# Fitting a minibinder to the AbiEi antitoxin

A protein surface that mixes acidic groups with exposed hydrocarbon poses two problems at once. A partner must cover the leucines and aromatic rings, yet any carboxylate it shields from water needs a hydrogen bond or countercharge in return. The site considered here, on a transcriptional regulator AbiEi antitoxin N-terminal domain-containing protein, has this mixed character, and its partner is a helical minibinder of 66 residues.

Target sequence: MATKIQQILESHPNSSLFFGNWLTKQGLNSKEQHSYMKRGWLTRISKGVYALKGKSPTLLQTVAAYNSQLGKQCIVGAYTALELRGYSHYLSLGKPKAYLFTDKENKLPLWIVQGKWDMAVKYMTTSFLGTDLKAVEPMVVESNSLLVSSPERAFLECLHLPDAASSLLDMYYIMESLTTLRPKLVQSLLESCTSQKVKRLFVYMAEKAAHPWFKALKLDSVTFGTSRYMIVPTGKYIAKYNMTIPKELAEYE

Starting binder: SEKARRLKRLKEYIERRFKMYKRIKTPSTRAFFLRRVLKFLKKAGEDPVFADYAKEAMKLVEEMLQ

Computed backbone of the complex, before any changes:
Amino acid sequence: MATKIQQILESHPNSSLFFGNWLTKQGLNSKEQHSYMKRGWLTRISKGVYALKGKSPTLLQTVAAYNSQLGKQCIVGAYTALELRGYSHYLSLGKPKAYLFTDKENKLPLWIVQGKWDMAVKYMTTSFLGTDLKAVEPMVVESNSLLVSSPERAFLECLHLPDAASSLLDMYYIMESLTTLRPKLVQSLLESCTSQKVKRLFVYMAEKAAHPWFKALKLDSVTFGTSRYMIVPTGKYIAKYNMTIPKELAEYE
Amino acid sequence: SEKARRLKRLKEYIERRFKMYKRIKTPSTRAFFLRRVLKFLKKAGEDPVFADYAKEAMKLVEEMLQ
């Protein structure tokens, strides 16, 4: 008869990280958890968090375990989601970046955000597209089930990043490749989006790329606000969208 | 190998930059972005995996800036 830890491992062969609260629900109480740690089955990573002995969990393995074991909804989004779907054109000379999103009521713990991982964590709390998981889809990555933004959602998330203004030409180049976005899903996301800046930039870029799916949008039902936006301090003013954008984007043919 | 994969990704990234910047019509704007590519390549060339490619790619950028 297999031990409790062996039964858990056999039922979860791709898991290398375990939350203590979850282990308790599996029938392994806190005393048993400490016993298995002393006997060399588990190593403590943080309070109430264990790695399987001899394993160094990746960031994405940790996020998958965080969601599945604790019933959380951390989203892999923005450039990371686009890369997973074959669209990203960014390169980091160091560690690859992982863009992670939660709402502020369910923040990632600091040991995840500040941990030393195989990826550089870029974490944002936001509800700019609402609190439902609209346009977020499960995706299996290296045997880990993740919540990954769709291309529609991921592009809006990229525009929402604090440093988006410095990357708008790169983002437009990505927009040109987004030939098969789903117009009903785009429509729903734009109607839920609370960022006027993000909506104006998205619609500007989509119109400039002239995709067929753009023509199916009902923009009259989307609010864009009336204030002028200076996306950059000096650039080209686009009257249709009442915003100033980098001239390299405006002049891009 | 890991080294080969990293070098391939750098080459693809740089080639994409060349394609993007050819479409910028204003020469001074295009030159601004090409100089940023030179700076990026200089940094990349500090890594031995990238050094030979970075040196060669920098020559191409300098020719584009003439």
């Amino acid at each position: 008869m297999a031990t409790k830890i062996q039964q858990i491992l056999e039922s979860h062969p791709n898991s290398s990280l375990f939350f203590g609260n979850w282990l308790t629900k599996q029938g392994l109480n806190s005393k048993e958890q400490h016993s298995y740690m002393k006997r060399g089955w588990l190593t403590r990573i943080s309070k109430g968090v264990y790695a399987l002995k001899g394993k160094s969990p990746t960031l994405l393995q940790t996020v998958a375990a965080y969601n599945s074991q604790l019933g959380k909804q951390c989203i892999v989004g923005a450039y990371t989601a686009l890369e997973l779907r074959g669209y990203s054109h960014y390169l980091s000379l160091g560690k690859p970046k992982a863009y992670l999103f939660t709402d502020k009521e369910n923040k990632l713990p600091l040991w995840i955000v500040q941990g030393k991982w195989d990826m550089a964590v870029k974490y944002m709390t936001t509800s700019f597209l609402g609190t439902d998981l609209k346009a977020v889809e499960p995706m299996v990555v290296e045997s880990n089930s993740l919540l990954v933004s769709s291309p529609e959602r991921a592009f809006l998330e990229c525009l929402h990043l604090p440093d988006a203004a410095s990357s708008l030409l790169d983002m437009y180049y990505i927009m040109e490749s987004l030939t098969t976005l789903r117009p009903k899903l785009v429509q729903s996301l734009l109607e839920s989006c609370t960022s006027q800046k993000v909506k104006r930039l998205f619609v500007y870029m989509a119109e400039k790329a002239a995709h067929p799916w753009f023509k199916a949008l009902k923009l009259d039902s989307v609010t864009f606000g009336t204030s002028r936006y200076m996306i950059v301090p000096t650039g080209k003013y686009i009257a249709k969208y009442n915003m100033t954008i980098p001239k390299e984007l405006a002049e891009y043919e | 190998s890991e080294k080969a994969r990293r070098l391939k990704r750098l080459k693809e990234y740089i080639e994409r930059r060349f394609k993007m910047y050819k479409r910028i019509k204003t020469p001074s704007t295009r030159a601004f972005f090409l100089r940023r590519v030179l700076k990026f390549l200089k940094k990349a060339g500090e890594d031995p995996v990238f050094a030979d490619y970075a040196k060669e790619a920098m020559k191409l950028v300098e020719e584009m800036l003439q």

All structures and binding effects below are model predictions, and experiments might tell a different story. Each variant is compared with its parent, the best design up to that point. Residues numbered up to 66 belong to the binder, and all higher numbers to the target.

## R9K/R23Q

Both substitutions lie in the binder's first helix. Arg9 forms a salt bridge with target Glu83. Arg23 forms another with Glu176, lies against Tyr252 and Glu253, and hydrogen-bonds to Tyr252 and the backbone of Glu253.

Predicted affinity decreases sharply, and the variant has no reliable placement on the target. Lysine retains the charge at position 9, whereas glutamine is neutral and shorter than arginine. R23Q is therefore the likelier cause, although the pair does not isolate it.

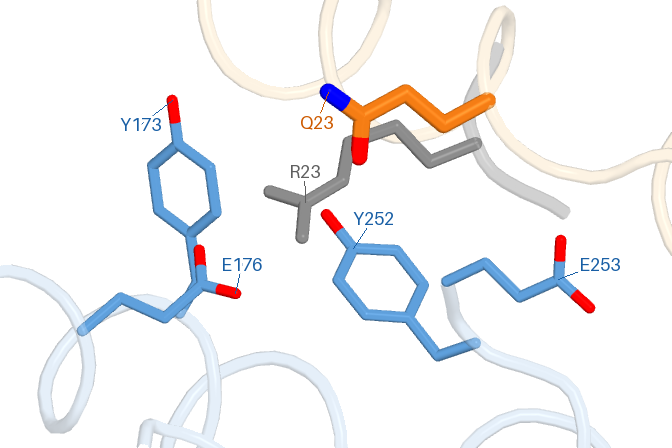
R23Q near target Tyr173, Glu176, Tyr252 and Glu253, with the variant laid onto the parent's pose, the old side chain gray, the new one orange and target residues blue. In every panel, a dashed line is a polar contact in that particular model; the discussion ignores those that don't recur across predictions.

## R16E/K19T/F40Y/F50M

In the first helix, Arg16 rests against target His89 and Tyr173, and Lys19 grazes Tyr173. Phe40, in the second helix, covers Leu91 and Leu93, while Phe50, in the third, just reaches Leu93.

Predicted binding is greatly reduced. The binder adopts a different pose, in which none of the new residues keeps a consistent contact. A more negative first helix may be repelled by the acidic site, and a tyrosine hydroxyl may sit poorly among leucines, but these effects cannot be separated.

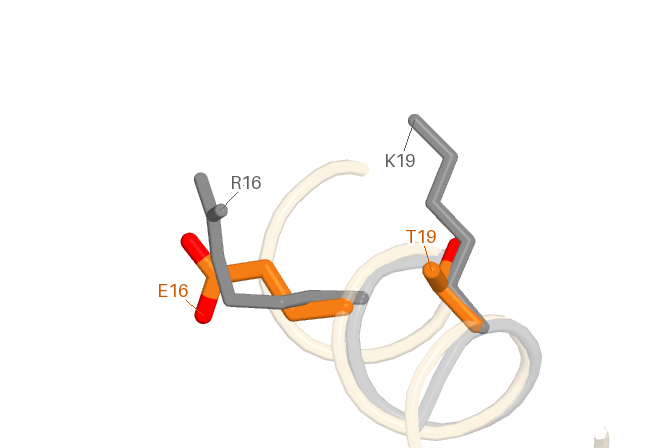
R16E and K19T, with the old binder laid onto the new pose and no target residue near enough to draw.

## I24A/A44V

Ile24, in the loop after the first helix, contacts target Tyr252. Ala44, in the second helix, sits against Leu93.

The result is a large decrease in predicted affinity, with no dependable pose. Alanine removes nonpolar bulk from the loop, while the branched valine may crowd Leu93 and is less comfortable in a helix. Either could be responsible.

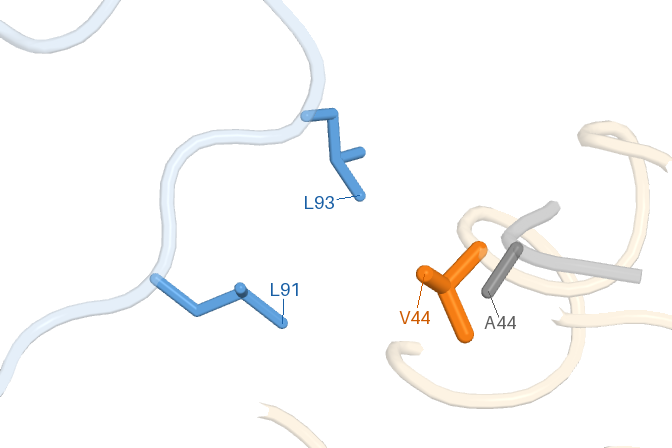
A44V beside target Leu91 and Leu93.

## R9K/R16T

Two arginines of the first helix are replaced: Arg9, the partner of target Glu83, and Arg16, which lies against His89 and Tyr173.

Predicted binding is improved, and this variant becomes the parent. Lys9 only brushes Leu91, Thr16 keeps the contact with Tyr173, and Ile24 now meets Leu169. The Glu83 salt bridge appears dispensable, and a compact residue at position 16 may let the helix settle better, though neither substitution is tested alone. The tolerance of R9K here adds to the suspicion against R23Q.

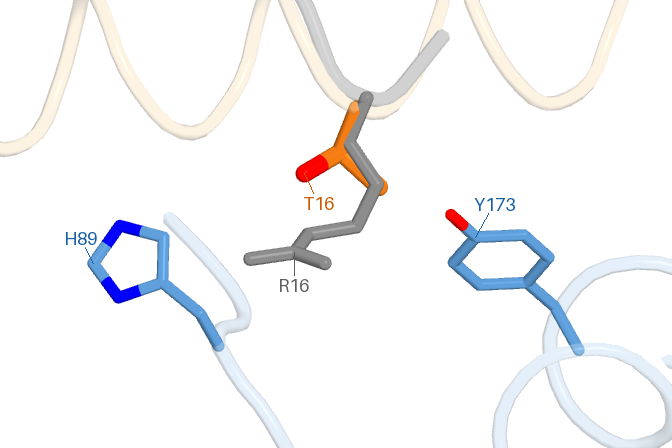
R16T beside target His89 and Tyr173.

## S28E

Ser28 lies near the start of the second helix and makes no lasting contact with the target.

Predicted affinity increases, so Glu28 is carried forward. It makes no lasting contact either, but the interface adjusts. Arg23 and Lys25 gain backbone-to-backbone hydrogen bonds with target Glu253 and Glu251, respectively. Met20 trades its backbone hydrogen bond to Tyr252 for packing against that residue and leaves Asp170, while Ile24 leaves Leu169. Glutamate is often favorable in the first turn of a helix, so it may act indirectly by steadying the adjoining loop.

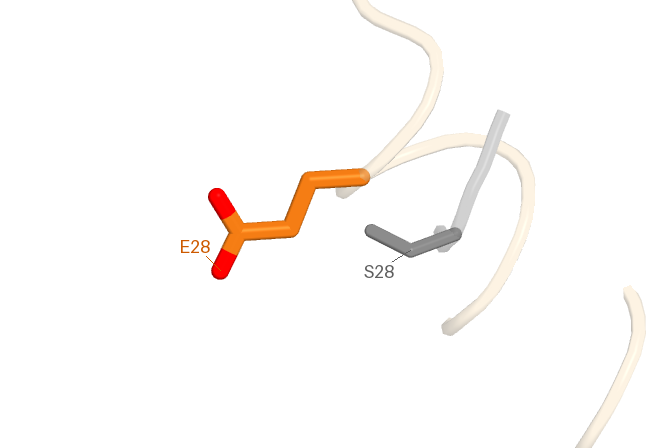
S28E, with no target residue close enough to be shown.

## Y13F/K25I

Tyr13, in the first helix, lies against target His89 and Leu91. Lys25, in the loop, contacts Glu251 and Glu253 and pairs its backbone with that of Glu251.

Predicted binding is strongly reduced. Phe13 keeps Leu91 but exchanges His89 for Tyr90, and Ile25 preserves the lysine's contacts. Nearby, Thr26 loses its packing and backbone hydrogen bond with Glu251, and Thr29 leaves Lys247. Removing a hydroxyl, or a positive charge beside two glutamates, may be costly, but the contacts do not fully explain so large an effect.

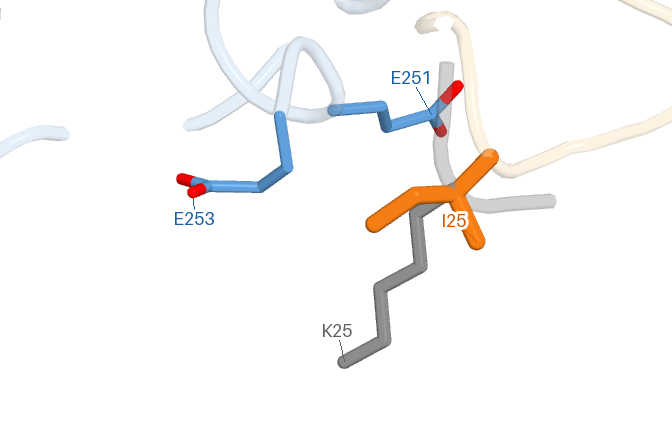
K25I beside target Glu251 and Glu253.

## R17L/T29S

Arg17, in the first helix, forms a salt bridge with target Asp170. Thr29, in the second, touches Lys247, Glu248 and Glu251 and hydrogen-bonds to the last.

Predicted affinity decreases. Leu17 only skims Asp170, offering hydrocarbon to a carboxylate. Ser29 keeps the hydrogen bond but packs only against Glu248, and Thr26 loses its backbone bond to Glu251. Threonine's methyl group may help seat this region, although the change at position 17 could matter as much.

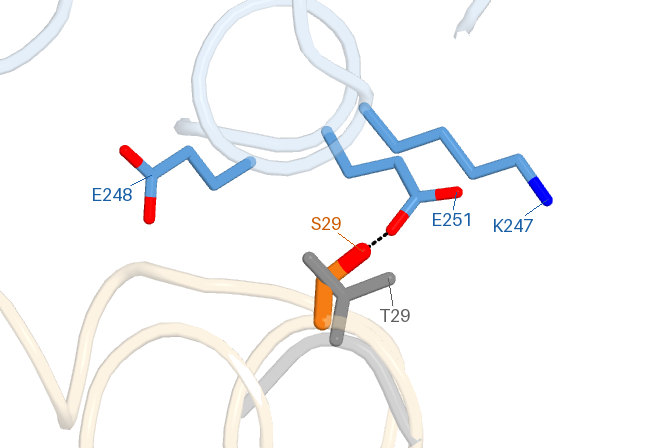
T29S beside target Lys247, Glu248 and Glu251.

## R6E/R23K/F33L/K43R

In the first helix, Arg6 lightly touches target Leu93, and Arg23 bridges Glu176 and Tyr252. In the second, Phe33 contacts Leu169 and Lys43 contacts Leu93.

Predicted affinity decreases substantially. Glu6 has no persistent contact, Leu33 meets Glu248 instead of Leu169, and Arg43 stays against Leu93. Lys23 keeps its packing with Tyr252 and backbone bond to Glu253, but loses both the Glu176 salt bridge and the hydrogen bond to Tyr252. Charge alone seems insufficient here: arginine's longer reach and forked guanidinium can serve partners that lysine misses. The other substitutions may add to the loss.

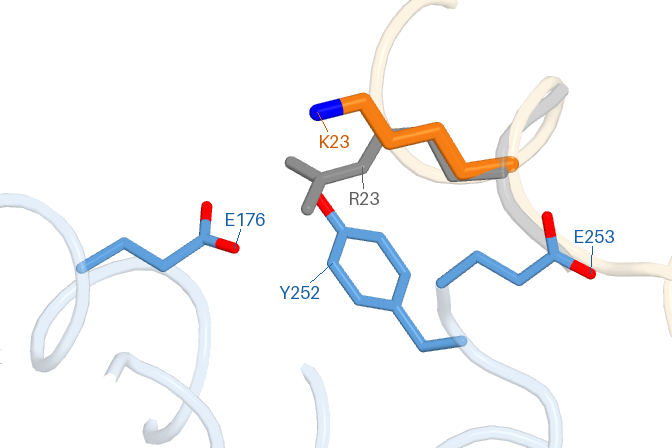
R23K beside target Glu176, Tyr252 and Glu253.

## F40L

The ring of Phe40 spans target Leu91 and Leu93 from the second helix.

With this substitution alone, predicted binding is reduced. Leu40 reaches only Leu93, and binder Leu10 also loses Leu91. Farther away, Thr26 gives up its backbone bond to Glu251. In this parent, the smaller side chain probably leaves Leu91 less well covered, and new contacts by Met20, Ile24 and Phe33 do not compensate.

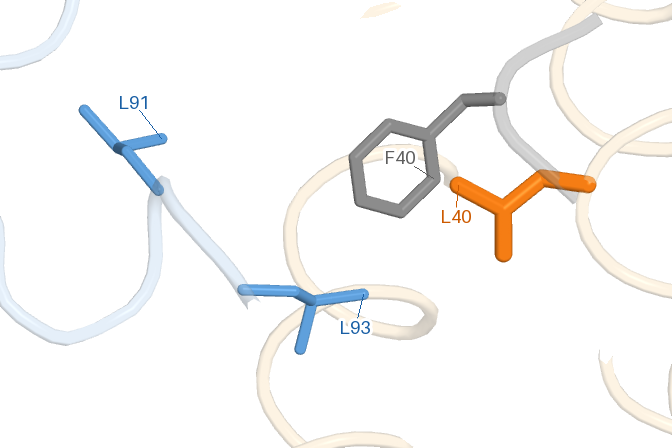
F40L beside target Leu91 and Leu93.

## Y13M/R23H

Tyr13 contacts target His89 and Leu91. Farther along the same helix, Arg23 engages Glu176, Tyr252 and Glu253.

The pose shifts and predicted binding is markedly reduced. Met13 retains only Leu91, while His23 holds no stable contact. Histidine is short and mostly neutral, so it probably cannot reproduce the arginine network, though losing the ring at position 13 may also count.

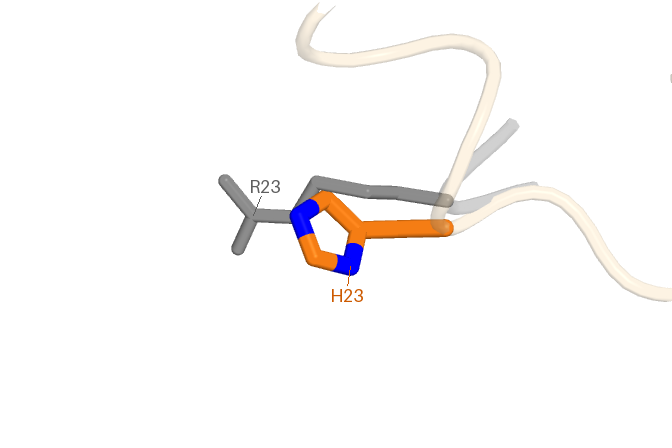
R23H, with the old binder laid onto the new pose and no target residue within drawing range.

## M20W/K43Y

Met20, in the first helix, nestles among target Leu169, Tyr173 and Tyr252. Lys43, in the second, runs alongside Leu93.

There is a clear decrease in predicted affinity. Trp20 keeps the methionine's partners and adds Asp170, Tyr43 stays with Leu93, and Arg6 gains a hydrogen bond to the Leu93 backbone. These contacts do not explain the outcome. One possibility is that the rigid indole fits less easily than methionine and screens Asp170 from water.

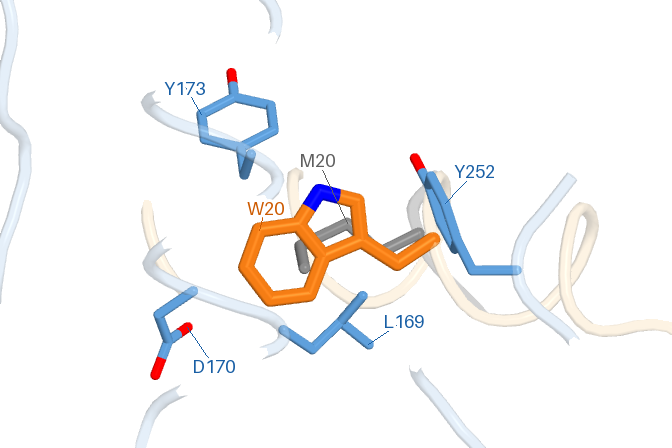
M20W among target Leu169, Asp170, Tyr173 and Tyr252.

## T16R/M20R/R23K/T26S

Thr16 touches target Tyr173, Met20 occupies the neighboring nonpolar patch, and Arg23 pairs with Glu176. In the loop, Thr26 lies against Glu251 and hydrogen-bonds to it through both backbone and side chain.

Predicted binding is severely reduced, and no convincing pose emerges. Arg16 was compatible with a bound pose in the starting design. A charge in Met20's nonpolar surroundings and the replacement of Arg23 are thus stronger suspects, though T26S cannot be excluded.

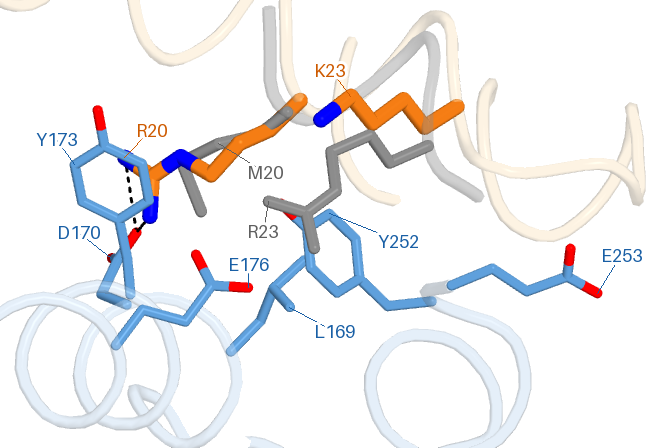
M20R and R23K near target Leu169, Asp170, Tyr173, Glu176, Tyr252 and Glu253.

## M20E/K43S

Met20 contacts target Leu169, Tyr173 and Tyr252, and the long side chain of Lys43 covers Leu93.

Predicted affinity decreases steeply. Glu20 hydrogen-bonds to His89 and still touches Leu169 and Tyr252, but it loses Tyr173 and brings its charge close to Asp170. Ser43 hardly reaches Leu93. A partly buried carboxylate beside another acid is a plausible cause, perhaps compounded by the exposure of Leu93.

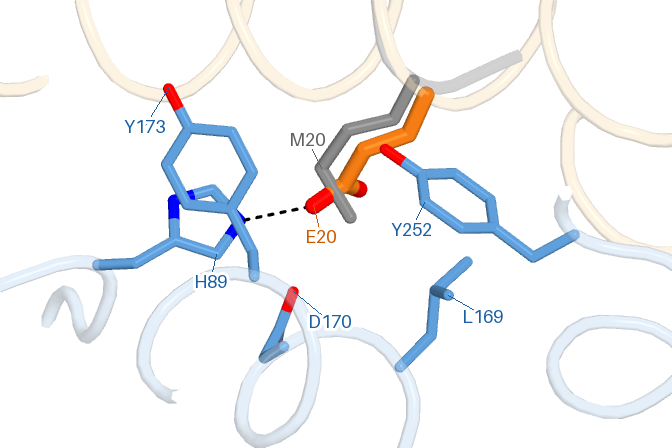
M20E among target His89, Leu169, Asp170, Tyr173 and Tyr252.

## R17E/R36K/F40L/K43E

Arg17 and Arg36 form salt bridges with target Asp170 and Glu248, respectively. Phe40 covers Leu91 and Leu93, and Lys43 adjoins Leu93.

Predicted binding is improved, making this the new parent. Glu17 rests against His89 and hydrogen-bonds to it, despite the like charge of nearby Asp170. Tyr13 gains a hydrogen bond to Asp170, and Arg6 one to the Leu93 backbone. Lys36 preserves the salt bridge, Glu43 stays against Leu93, and Leu40 now reaches both leucines.

The rearranged polar network may outweigh the repulsion, but no substitution can be credited individually. F40L was unfavorable alone, so its effect either depends on its neighbors or is offset by them.

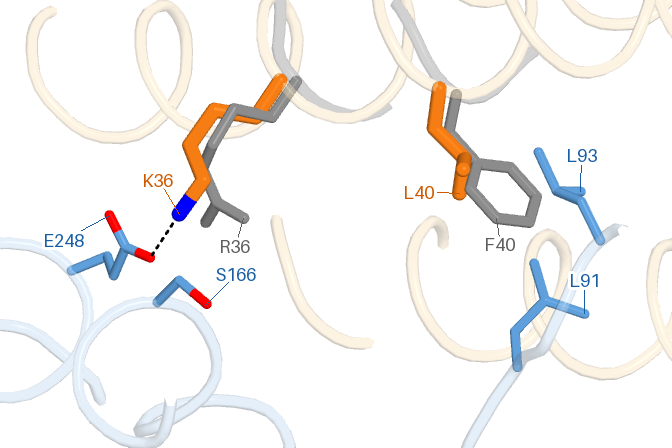
F40L and R36K near target Leu91, Leu93, Ser166 and Glu248.

## Y13D/E17Q/I24T/K25R

Tyr13 contacts target His89 and Leu91 and hydrogen-bonds to Asp170, while Glu17 bonds to His89. In the loop, Ile24 grazes Leu169, Glu248, Glu251 and Tyr252, and Lys25 pairs its backbone with Glu251.

A large decrease in predicted affinity follows, and the binder cannot be placed with confidence. Aspartate at position 13 removes the ring and would put an acid near Asp170, making it a likely contributor. The other substitutions remain possible causes.

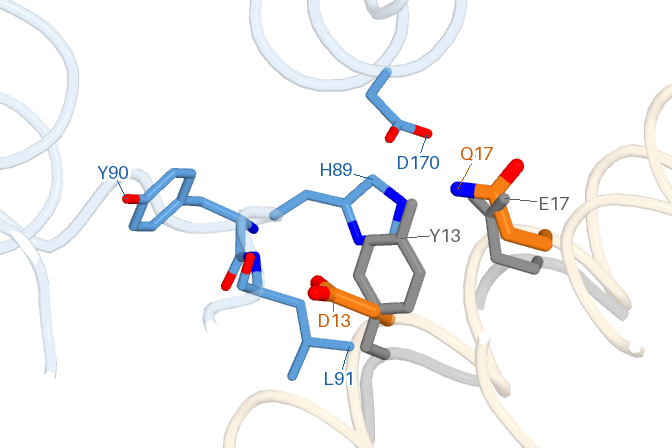
Y13D and E17Q near target His89, Tyr90, Leu91 and Asp170, with the variant laid onto the parent's pose.

## What the target asks of a binder

The best design overall carries R9K/R16T/R17E/S28E/R36K/F40L/K43E. Its predicted binding is greatly improved over the start, and its interface is modelled with confidence, with Lys9 now forming a salt bridge to target Glu83.

Final binder: SEKARRLKKLKEYIETEFKMYKRIKTPETRAFFLRKVLKLLKEAGEDPVFADYAKEAMKLVEEMLQ

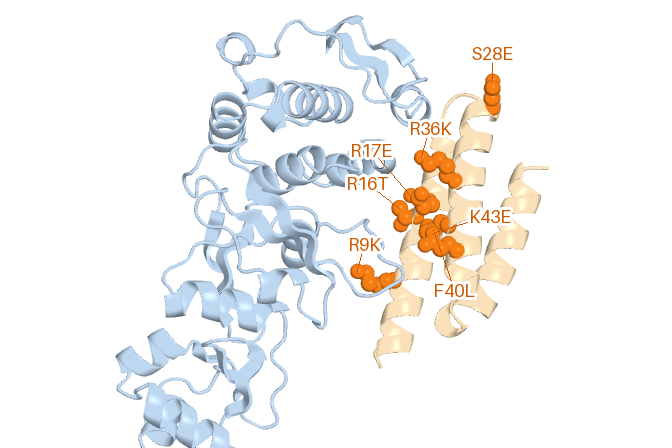
The final complex, with the target pale blue, the binder pale orange and side chains that differ from the start as orange spheres.

The predictions favor three features of the first helix: arginine at position 23 for target Glu176, Tyr252 and Glu253; flexible, nonpolar methionine at 20 for Leu169, Tyr173 and Tyr252; and tyrosine at 13 for His89, Leu91 and Asp170. Every variant replacing one of these has reduced predicted binding, although none was replaced alone.

Around them, the predictions favor a loop whose backbone pairs with Glu251 and Glu253, threonines at 26 and 29 to hydrogen-bond Glu251, and a positive charge at 36 for Glu248. Positions 10, 40, 43 and 44 supply hydrocarbon to the target's Leu91 and Leu93, with leucine adequate at 40 only in the right setting. Compact Thr16 and Glu17 suit the region around His89, and Glu28 helps without a steady contact of its own.

The computed results argue against charge or extra bulk at position 20, shorter substitutes for Arg23, and trimming Ile24. They also caution against simply adding positive charge for an acidic site, since the preferred design is less basic than the one it started from.